# Shaping a minibinder against a TetR family regulator

The target, a bacterial transcriptional regulator of the TetR family: MTSSRIPPCGRPAHRGSKLTAENILSGAGKLLQEQGKVPSIRVLAAQLQVDPMAIYYYFRNKQALLEALATALVDDIYQPSAQAPVQQELQRLAESYLHLLYIYSDLLDILLSLDSDGPSGCFRQRYLRIIAPCGLNESRQTAILHLLADALHGHTVAIRRTDYTFEQSRALFQPVLALITELIERPGASLS

The starting binder, 63 residues long: MFSSDFSDEQLLRLLAYSYIYYMAILERGERRGSDSRRVRRAREQVEFAERIFREIIERRARQ

Predicted structure:
Amino acid sequence: MTSSRIPPCGRPAHRGSKLTAENILSGAGKLLQEQGKVPSIRVLAAQLQVDPMAIYYYFRNKQALLEALATALVDDIYQPSAQAPVQQELQRLAESYLHLLYIYSDLLDILLSLDSDGPSGCFRQRYLRIIAPCGLNESRQTAILHLLADALHGHTVAIRRTDYTFEQSRALFQPVLALITELIERPGASLS
Amino acid sequence: MFSSDFSDEQLLRLLAYSYIYYMAILERGERRGSDSRRVRRAREQVEFAERIFREIIERRARQ
């Protein structure tokens, strides 16, 4: 009997790996970054070298794909650690979101095309975790969130018209972030 | 809500980004013929920012 050896670290895998929603989203994200937009489902399938019906199994249409992609991309922004001062944690969150919108230039337009708040909910939840120790009431927490989000989105729109690097873009945002941080760290003005 | 805590320059800086953002939404909605909740909110925010800009300009002109 010839001996049967088990490969030390596995044998060459015969690629029977099933396509997953995660693999599809990863490919779509790469195309978004490289081409500035996500192509049609059929073009995406061709570029991923898969049957279009395999993609339709996971995403009924392009809008469903875009919603899932935006959710996955926004989910990758800074995760609060509770191990740094609120100012530093907020800066990390804000700058990671700004960087995401810089890398994926069409992402803001995708977010505006969606009918749901699912992707933006991740930013909101992480913001709330960061500022929870600050003792702000819900109305003030919400107002500052909207101010911060509007500033980040407006900055992104403004920067699109320039040749600035991300480091230059980040530096230009710092004065606004400092003002917002003061609103968060000061005892609530006018809370009688 | 926060206007009393900031100088005119600080307030204008904060409002400028908001204005740019909401103008982009409004322009996109007008091109698409949309009057969604987002577009209506954008219109309100643009009008608010323009009112504040006008008040600052008028106050400084009186001085």
């Amino acid at each position: 009997m010839t001996s049967s050896r088990i490969p030390p670290c596995g044998r060459p895998a015969h690629r029977g790996s099933k396509l997953t929603a995660e693999n599809i989203l990863s490919g779509a994200g790469k195309l978004l970054q490289e081409q500035g937009k996500v192509p049609s489902i059929r073009v995406l399938a061709a570029q991923l070298q898969v049957d279009p019906m395999a993609i339709y199994y996971y995403f009924r249409n392009k809008q469903a794909l875009l919603e899932a992609l935006a959710t996955a991309l926004v989910d990758d922004i800074y995760q609060p650690s509770a191990q740094a001062p609120v100012q530093q944690e907020l800066q990390r969150l804000a700058e990671s979101y700004l960087h995401l919108l810089y890398i994926y230039s069409d992402l803001l337009d995708i977010l505006l095309s969606l009918d749901s708040d699912g992707p933006s909910g991740c930013f909101r939840q992480r913001y709330l975790r960061i500022i929870a120790p600050c003792g702000l009431n819900e109305s003030r927490q919400t107002a500052i969130l909207h101010l911060l989000a509007d500033a980040l989105h407006g900055h992104t729109v403004a920067i699109r018209r320039t040749d600035y690097t991300f480091e230059q873009s980040r530096a230009l945002f710092q004065p606004v972030l400092a003002l917002i941080t003061e609103l968060i760290e000061r005892p609530g003005a006018s809370l009688s | 809500m926060f206007s009393s805590d900031f100088s005119d320059e600080q307030l204008l800086r904060l409002l400028a980004y908001s204005y740019i953002y909401y103008m982009a939404i409004l322009e996109r909605g007008e091109r698409r013929g949309s009057d969604s909740r987002r577009v209506r909110r954008a219109r309100e925010q643009v009008e608010f920012a323009e009112r504040i800009f006008r008040e600052i300009i008028e106050r400084r002109a009186r001085q």

The site is mostly helical. It includes a nonpolar stretch around target Leu147, Val176 and Leu179, the acidic Asp150 and its neighbours, and Leu112 near a loop. The binder lays its first helix across this surface, with its second helix reaching Leu112.

Every structure and outcome here comes from prediction, and no affinity has been measured. Each step makes substitutions in the incumbent, the best binder so far, and is compared with it.

## What follows from leucine 14 to valine and tyrosine 22 to lysine?

The modelled interface deteriorates sharply. On the binder's first helix, Leu14 reaches target Leu147 and Leu179, while the shorter valine reaches only Leu147. Lys22 replaces the tyrosine's hydrogen bond to target Asp150 with a salt bridge. Reduced nonpolar packing may be the cost, though either substitution could be responsible.

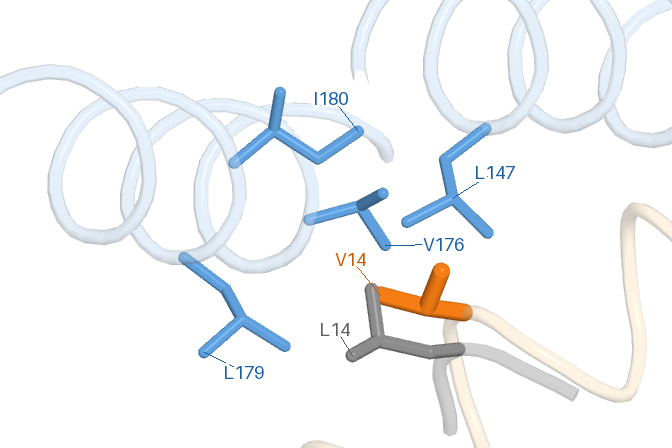
Leucine 14 to valine near target Leu147, Val176 and Leu179, with the old side chain gray, the new one orange and target residues blue. Dashes in these pictures mark polar contacts in a single prediction; some don't hold up in repeat predictions, and the text doesn't count them.

## How do phenylalanine 6 to methionine and isoleucine 20 to lysine fare?

The variant ranks far lower. In the incumbent, Phe6 rests on target Leu179 and Leu183, and Ile20 on target Val157. Both nonpolar contacts are altered at once, and the variant has no reliable placement from which to tell their effects apart.

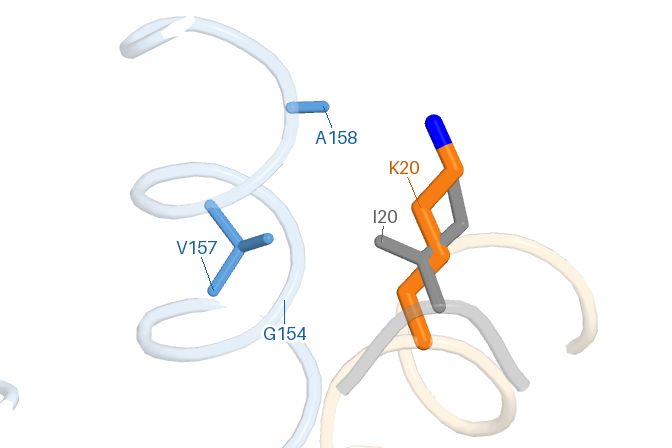
Isoleucine 20 to lysine beside target Gly154, Val157 and Ala158.

## What about phenylalanine 6 to isoleucine and isoleucine 20 to leucine?

This pair scores below the incumbent. Ile6 loses target Leu179 and only grazes Leu183, while Leu20 shifts from target Val157 to Ala158. Both side chains remain hydrophobic, which suggests that shape matters as well as chemical class.

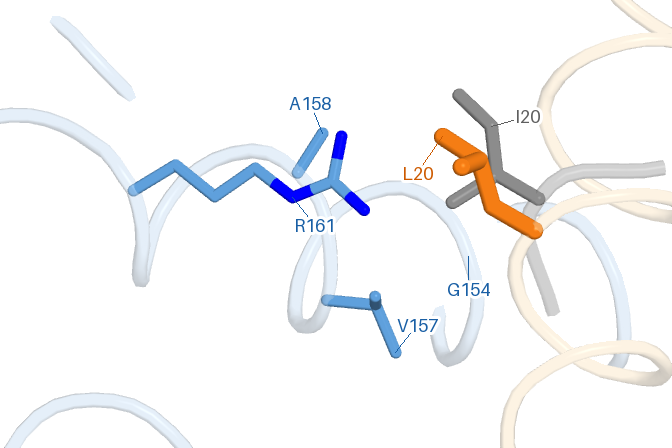
Isoleucine 20 to leucine with target Gly154, Val157, Ala158 and Arg161.

## What comes of phenylalanine 6 to valine, tyrosine 21 to lysine and alanine 24 to serine?

The result is expected to be a weaker binder, and it sits differently on the target. Tyr21 lies against target Leu112, Asp150 and His153, whereas lysine offers just a salt bridge to Asp150. Ser24 gives up alanine's contact with target Val157, and Val6 meets target Ala178, Leu179 and Glu182. With the whole binder displaced, no single cause stands out.

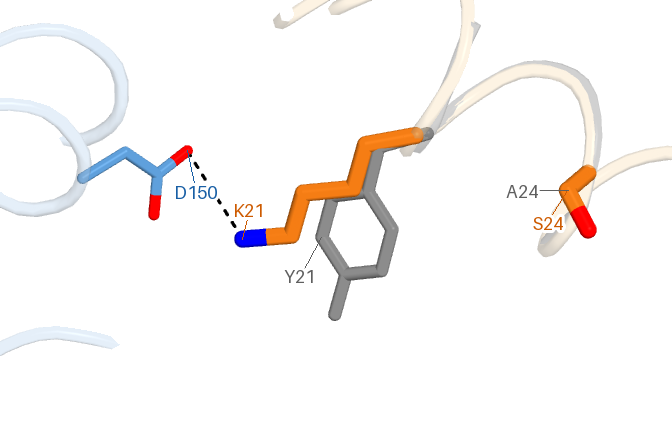
Tyrosine 21 to lysine and alanine 24 to serine near target Asp150, with the old binder laid onto the new pose.

## Where do phenylalanine 6 to leucine and isoleucine 20 to lysine lead?

They score far below the incumbent, and the binder cannot be placed with confidence. Leucine is smaller than the ring that covers target Leu179 and Leu183, and lysine brings charge near target Val157. As in the earlier pairing with methionine, their contributions cannot be separated.

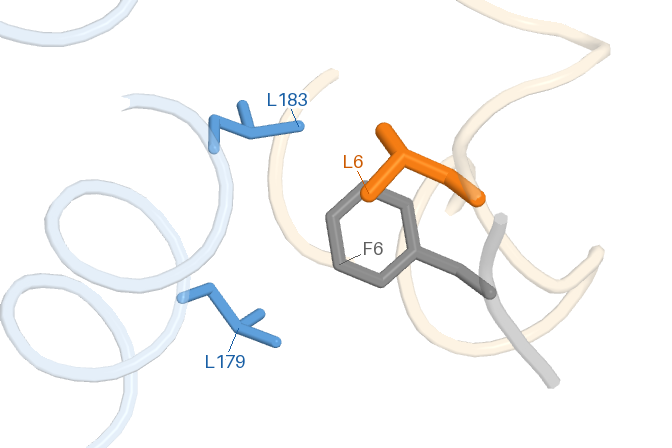
Phenylalanine 6 to leucine beside target Leu179 and Leu183.

## What do phenylalanine 6 to tyrosine, tyrosine 17 to phenylalanine and serine 18 to alanine do?

The ranking is essentially unchanged, and the starting design stays. Phe17 loses the hydrogen bond to target His155 but keeps the packing on Ala151, Gly154, His155, Phe173 and Val176, adding Ala158. The ring therefore seems more important than its hydroxyl. Tyr6 retains only target Leu183, and Ala18 settles against target Asp150, so gains and losses may cancel.

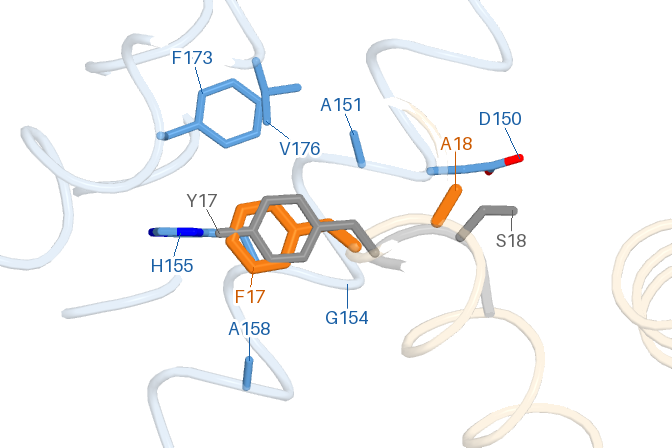
Tyrosine 17 to phenylalanine and serine 18 to alanine among target Asp150, Ala151, His155, Phe173 and Val176.

## What happens with arginine 13 to glutamine and serine 18 to leucine?

The modelled interface improves, and this variant becomes the incumbent. Ser18 scarcely reaches target Asp150, but leucine lies against Leu147, Asp150 and Ala151, plausibly filling unused space. Gln13 keeps arginine's contact with target Val176 and donates a hydrogen bond to the backbone of Leu172. Nearby, binder Leu14 gains target Val176, and binder Gln10 bonds to the backbone of Pro175. Either substitution, or both, may account for the gain.

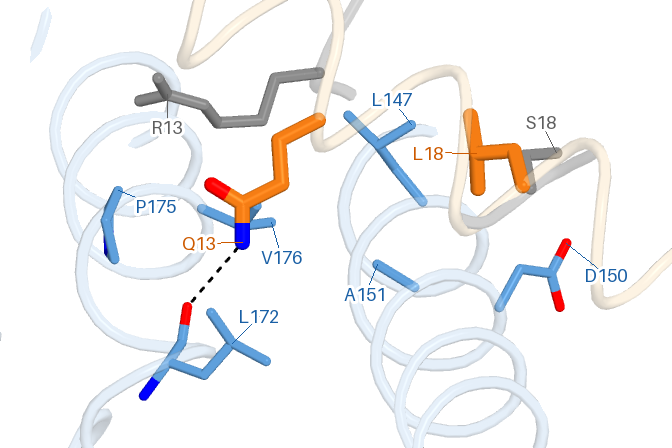
Arginine 13 to glutamine and serine 18 to leucine with target Leu147, Asp150, Ala151, Leu172 and Val176.

## How do glutamine 10 to lysine and isoleucine 20 to lysine compare?

They rank about level with the incumbent and are not kept. Lys10 trades the backbone hydrogen bond to target Pro175 for packing on Leu179 and a salt bridge to Glu182. Lys20 still lies on target Val157 and adds Ala158, presumably through its hydrocarbon stem. Lysine can thus be accommodated at position 20, so its earlier poor showings may reflect the accompanying substitutions or the older background.

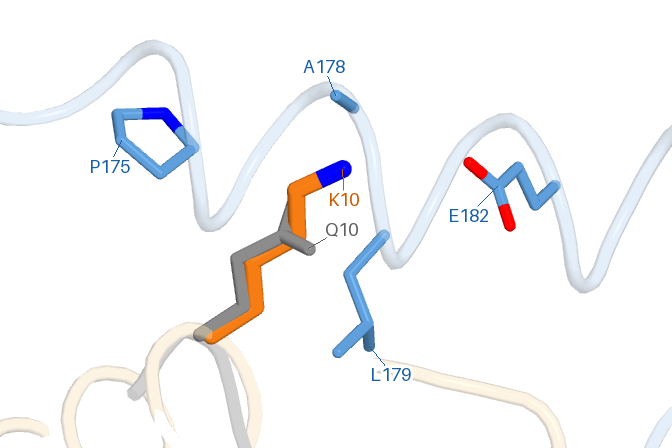
Glutamine 10 to lysine near target Pro175, Leu179 and Glu182.

## What is the effect of glutamine 13 to histidine and tyrosine 21 to arginine?

A much weaker binder is predicted, with no dependable pose. Gone are the glutamine that bonds to target Leu172 and the tyrosine that spans target Leu112, Asp150 and His153, here also hydrogen bonding to His153. A flexible, charged arginine may be a poor stand-in for that ring.

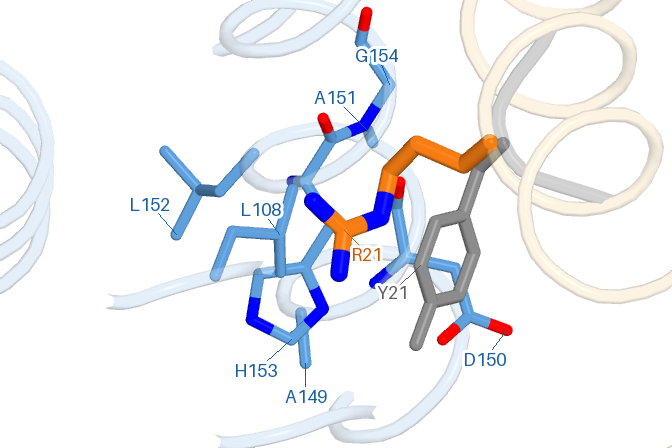
Tyrosine 21 to arginine near target Asp150 and His153, with the variant laid onto the earlier design's pose.

## How does the binder take tyrosine 21 to lysine and arginine 28 to phenylalanine?

It falls far below the incumbent. Lys21 makes a salt bridge to target Asp150 and keeps the hydrogen bond to His153, but misses Leu112. Phe28 loses arginine's packing on target Leu112 and Ser113, and binder Arg38 no longer bonds to the Leu112 backbone. The losses converge on Leu112, suggesting that a charge pair cannot make up for uncovering it.

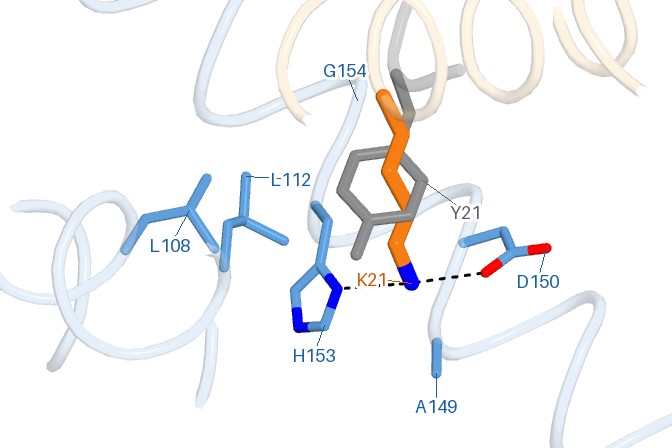
Tyrosine 21 to lysine with target Leu112, Asp150 and His153.

## What results from aspartate 5 to lysine and leucine 18 to arginine?

The design ranks lower. Arg18 pairs with target Asp150 but abandons Leu147 and Ala151, and the backbone hydrogen bonds made by binder Gln10 and Gln13 disappear. Asp5 only brushes target Glu182, and Lys5 makes no lasting contact, so the lost packing at position 18 is the likelier cause.

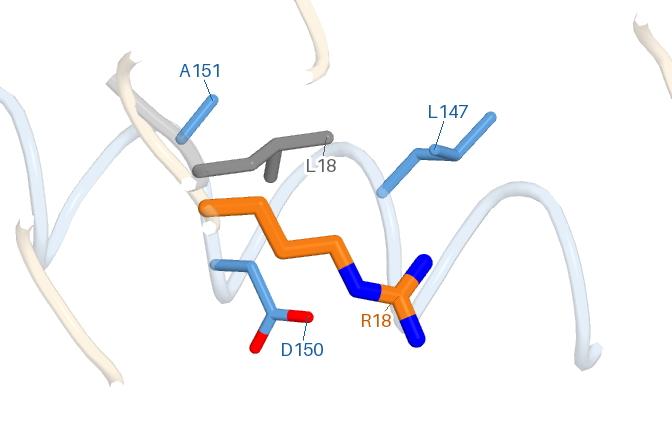
Leucine 18 to arginine beside target Leu147, Asp150 and Ala151.

## How do glutamine 13 to methionine and leucine 14 to glutamate turn out?

The modelled interface deteriorates severely, and the binder's position becomes uncertain. Methionine cannot donate glutamine's hydrogen bond to target Leu172. In the incumbent's pose, glutamate would also put a charge among target Leu147, Val176 and Leu179, where shedding its water should be costly.

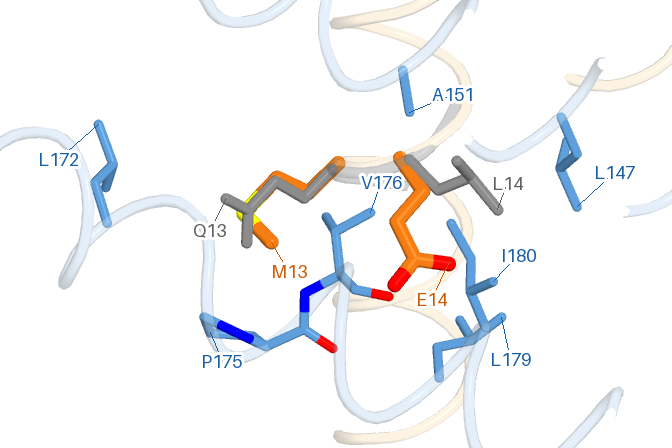
Leucine 14 to glutamate and glutamine 13 to methionine near target Leu147, Leu172, Val176 and Leu179, with the variant laid onto the earlier design's pose.

## What about glutamine 10 to lysine, isoleucine 25 to valine and phenylalanine 53 to methionine?

This combination scores above the incumbent and replaces it. Lys10 loses the hydrogen bond to target Pro175 but lies along both Pro175 and Leu179. Val25 meets target Leu112 more lightly than isoleucine does, and position 53, on the second helix, has no stable target contact with either side chain. Binder Arg41 gains a salt bridge to target Asp150, while Tyr21 loses its hydrogen bond to His153. These mixed changes do not clearly explain the gain.

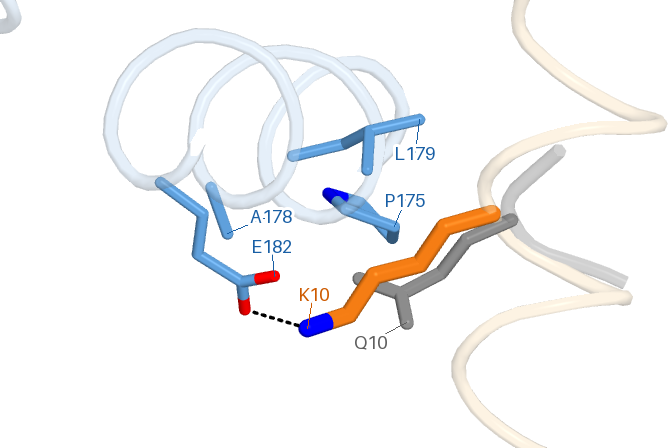
Glutamine 10 to lysine with target Pro175, Ala178, Leu179 and Glu182.

## Where do glutamine 13 to methionine and tyrosine 21 to alanine leave the design?

They leave it ranking much lower. Ala21 keeps target Asp150 but cannot reach Leu112 or His153. Met13 touches target Pro175 in place of Val176 and the Leu172 backbone, and binder Arg41 loses its salt bridge. Removing the ring probably leaves a gap, although both substitutions sacrifice contacts.

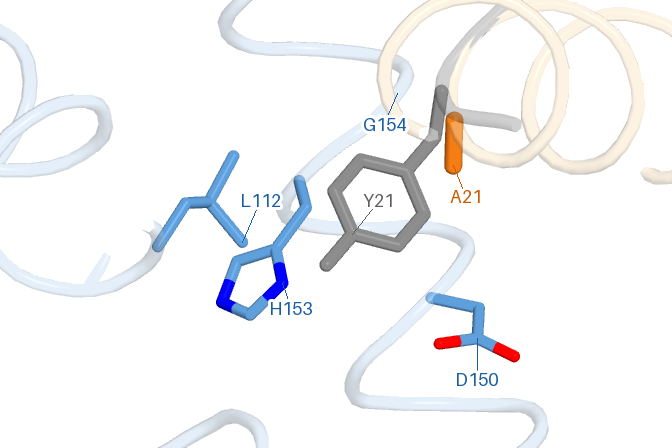
Tyrosine 21 to alanine beside target Leu112, Asp150 and His153.

## What follows from tyrosine 21 to glutamate, tyrosine 22 to glutamine and arginine 37 to tyrosine?

The variant is expected to bind far more weakly, and no convincing pose emerges. Both rings at target Asp150 are removed, and Glu21 would bring a like charge close to it. On the second helix, Tyr37 cannot reproduce arginine's salt bridge to target Asp117. Any of these could contribute.

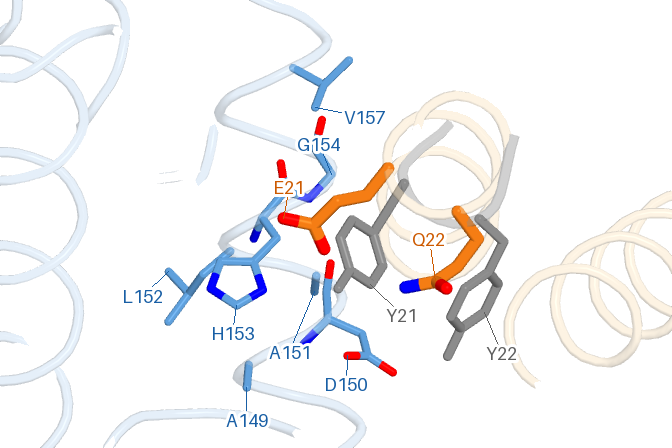
Tyrosine 21 to glutamate and tyrosine 22 to glutamine near target Asp150 and His153, with the variant laid onto the earlier design's pose.

## How do tyrosine 21 to arginine and arginine 37 to glutamate fare?

The pair ranks far lower, without a trustworthy placement. Position 21 again loses its ring, and Glu37 could turn an attraction to target Asp117 into repulsion. Basic, acidic and small replacements for Tyr21 all appear in lower-ranking designs, which points to a need for the ring, though none is tested alone.

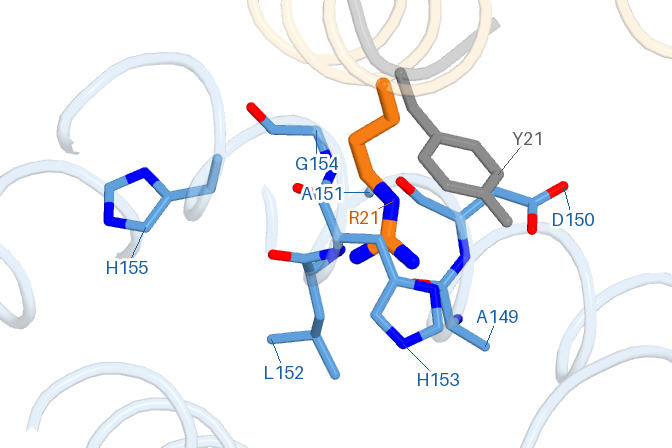
Tyrosine 21 to arginine near target Asp150, His153 and Gly154, with the variant laid onto the earlier design's pose.

## What comes of phenylalanine 6 to glutamine and arginine 38 to tyrosine?

A stronger binder is predicted, and it takes over as the incumbent. Phe6 by now has no persistent target contact, and neither does glutamine, which may better suit an exposed position. Tyr38 stays against target Leu112 but forfeits arginine's backbone hydrogen bonds to Leu112 and Leu114. Binder Arg28 leaves target Ser113 for a salt bridge and backbone hydrogen bond with Asp109. That rearrangement may help, but neither substitution can be credited alone.

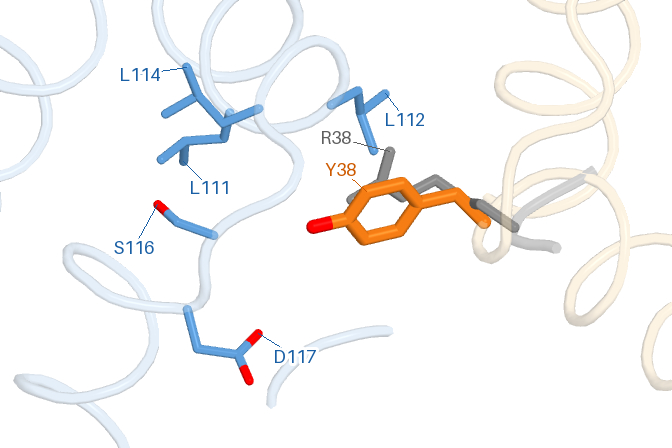
Arginine 38 to tyrosine with target Leu111, Leu112, Leu114 and Asp117.

## What happens with leucine 14 to lysine, leucine 18 to tyrosine and arginine 37 to lysine?

The modelled interface deteriorates greatly, leaving the pose unresolved. Lys14 would carry charge into the patch formed by target Leu147, Val176 and Leu179, and Tyr18 may be too bulky beside target Ala151. Lys37 preserves the charge facing target Asp117, making it the less likely culprit.

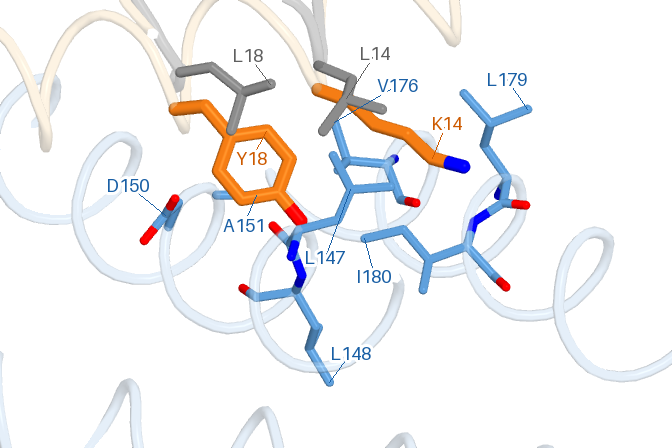
Leucine 14 to lysine and leucine 18 to tyrosine near target Leu147, Ala151, Val176 and Leu179, with the variant laid onto the earlier design's pose.

## Which design ranks highest?

The final incumbent: MFSSDQSDEKLLQLLAYLYIYYMAVLERGERRGSDSRYVRRAREQVEFAERIMREIIERRARQ

It carries Gln6, Lys10, Gln13, Leu18, Val25, Tyr38 and Met53. It ranks far above the starting design, and its interface is predicted with confidence.

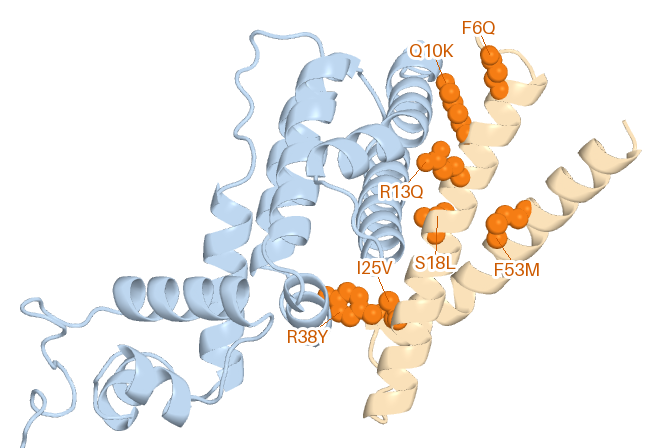
The final complex, with the target pale blue, the binder pale orange and side chains that differ from the start as orange spheres.

## What does this target want from a binder?

The predictions favor a nonpolar and aromatic face on the binder's first helix. Leucines at 14 and 18 cover target Leu147 and its neighbours, a ring at 17 lies over target Gly154 and His155, and Tyr21 spans target Leu112, Asp150 and His153. Binder Tyr22 hydrogen bonds to Asp150, while Ile20 and Ala24 meet target Val157.

Around this core, the favored design has Gln13 bonding to the backbone of target Leu172, Lys10 along target Pro175 and Leu179, and Tyr38 against target Leu112. Binder arginines pair with target aspartates: Arg28 and Arg32 with Asp109, Arg37 with Asp117, and Arg41 with Asp150.

The predictions disfavor shrinking positions 14 or 21, placing charge at 14, 18 or 21, and trading core packing for a salt bridge to Asp150. Because the substitutions come in groups, these preferences are inferred from recurring patterns.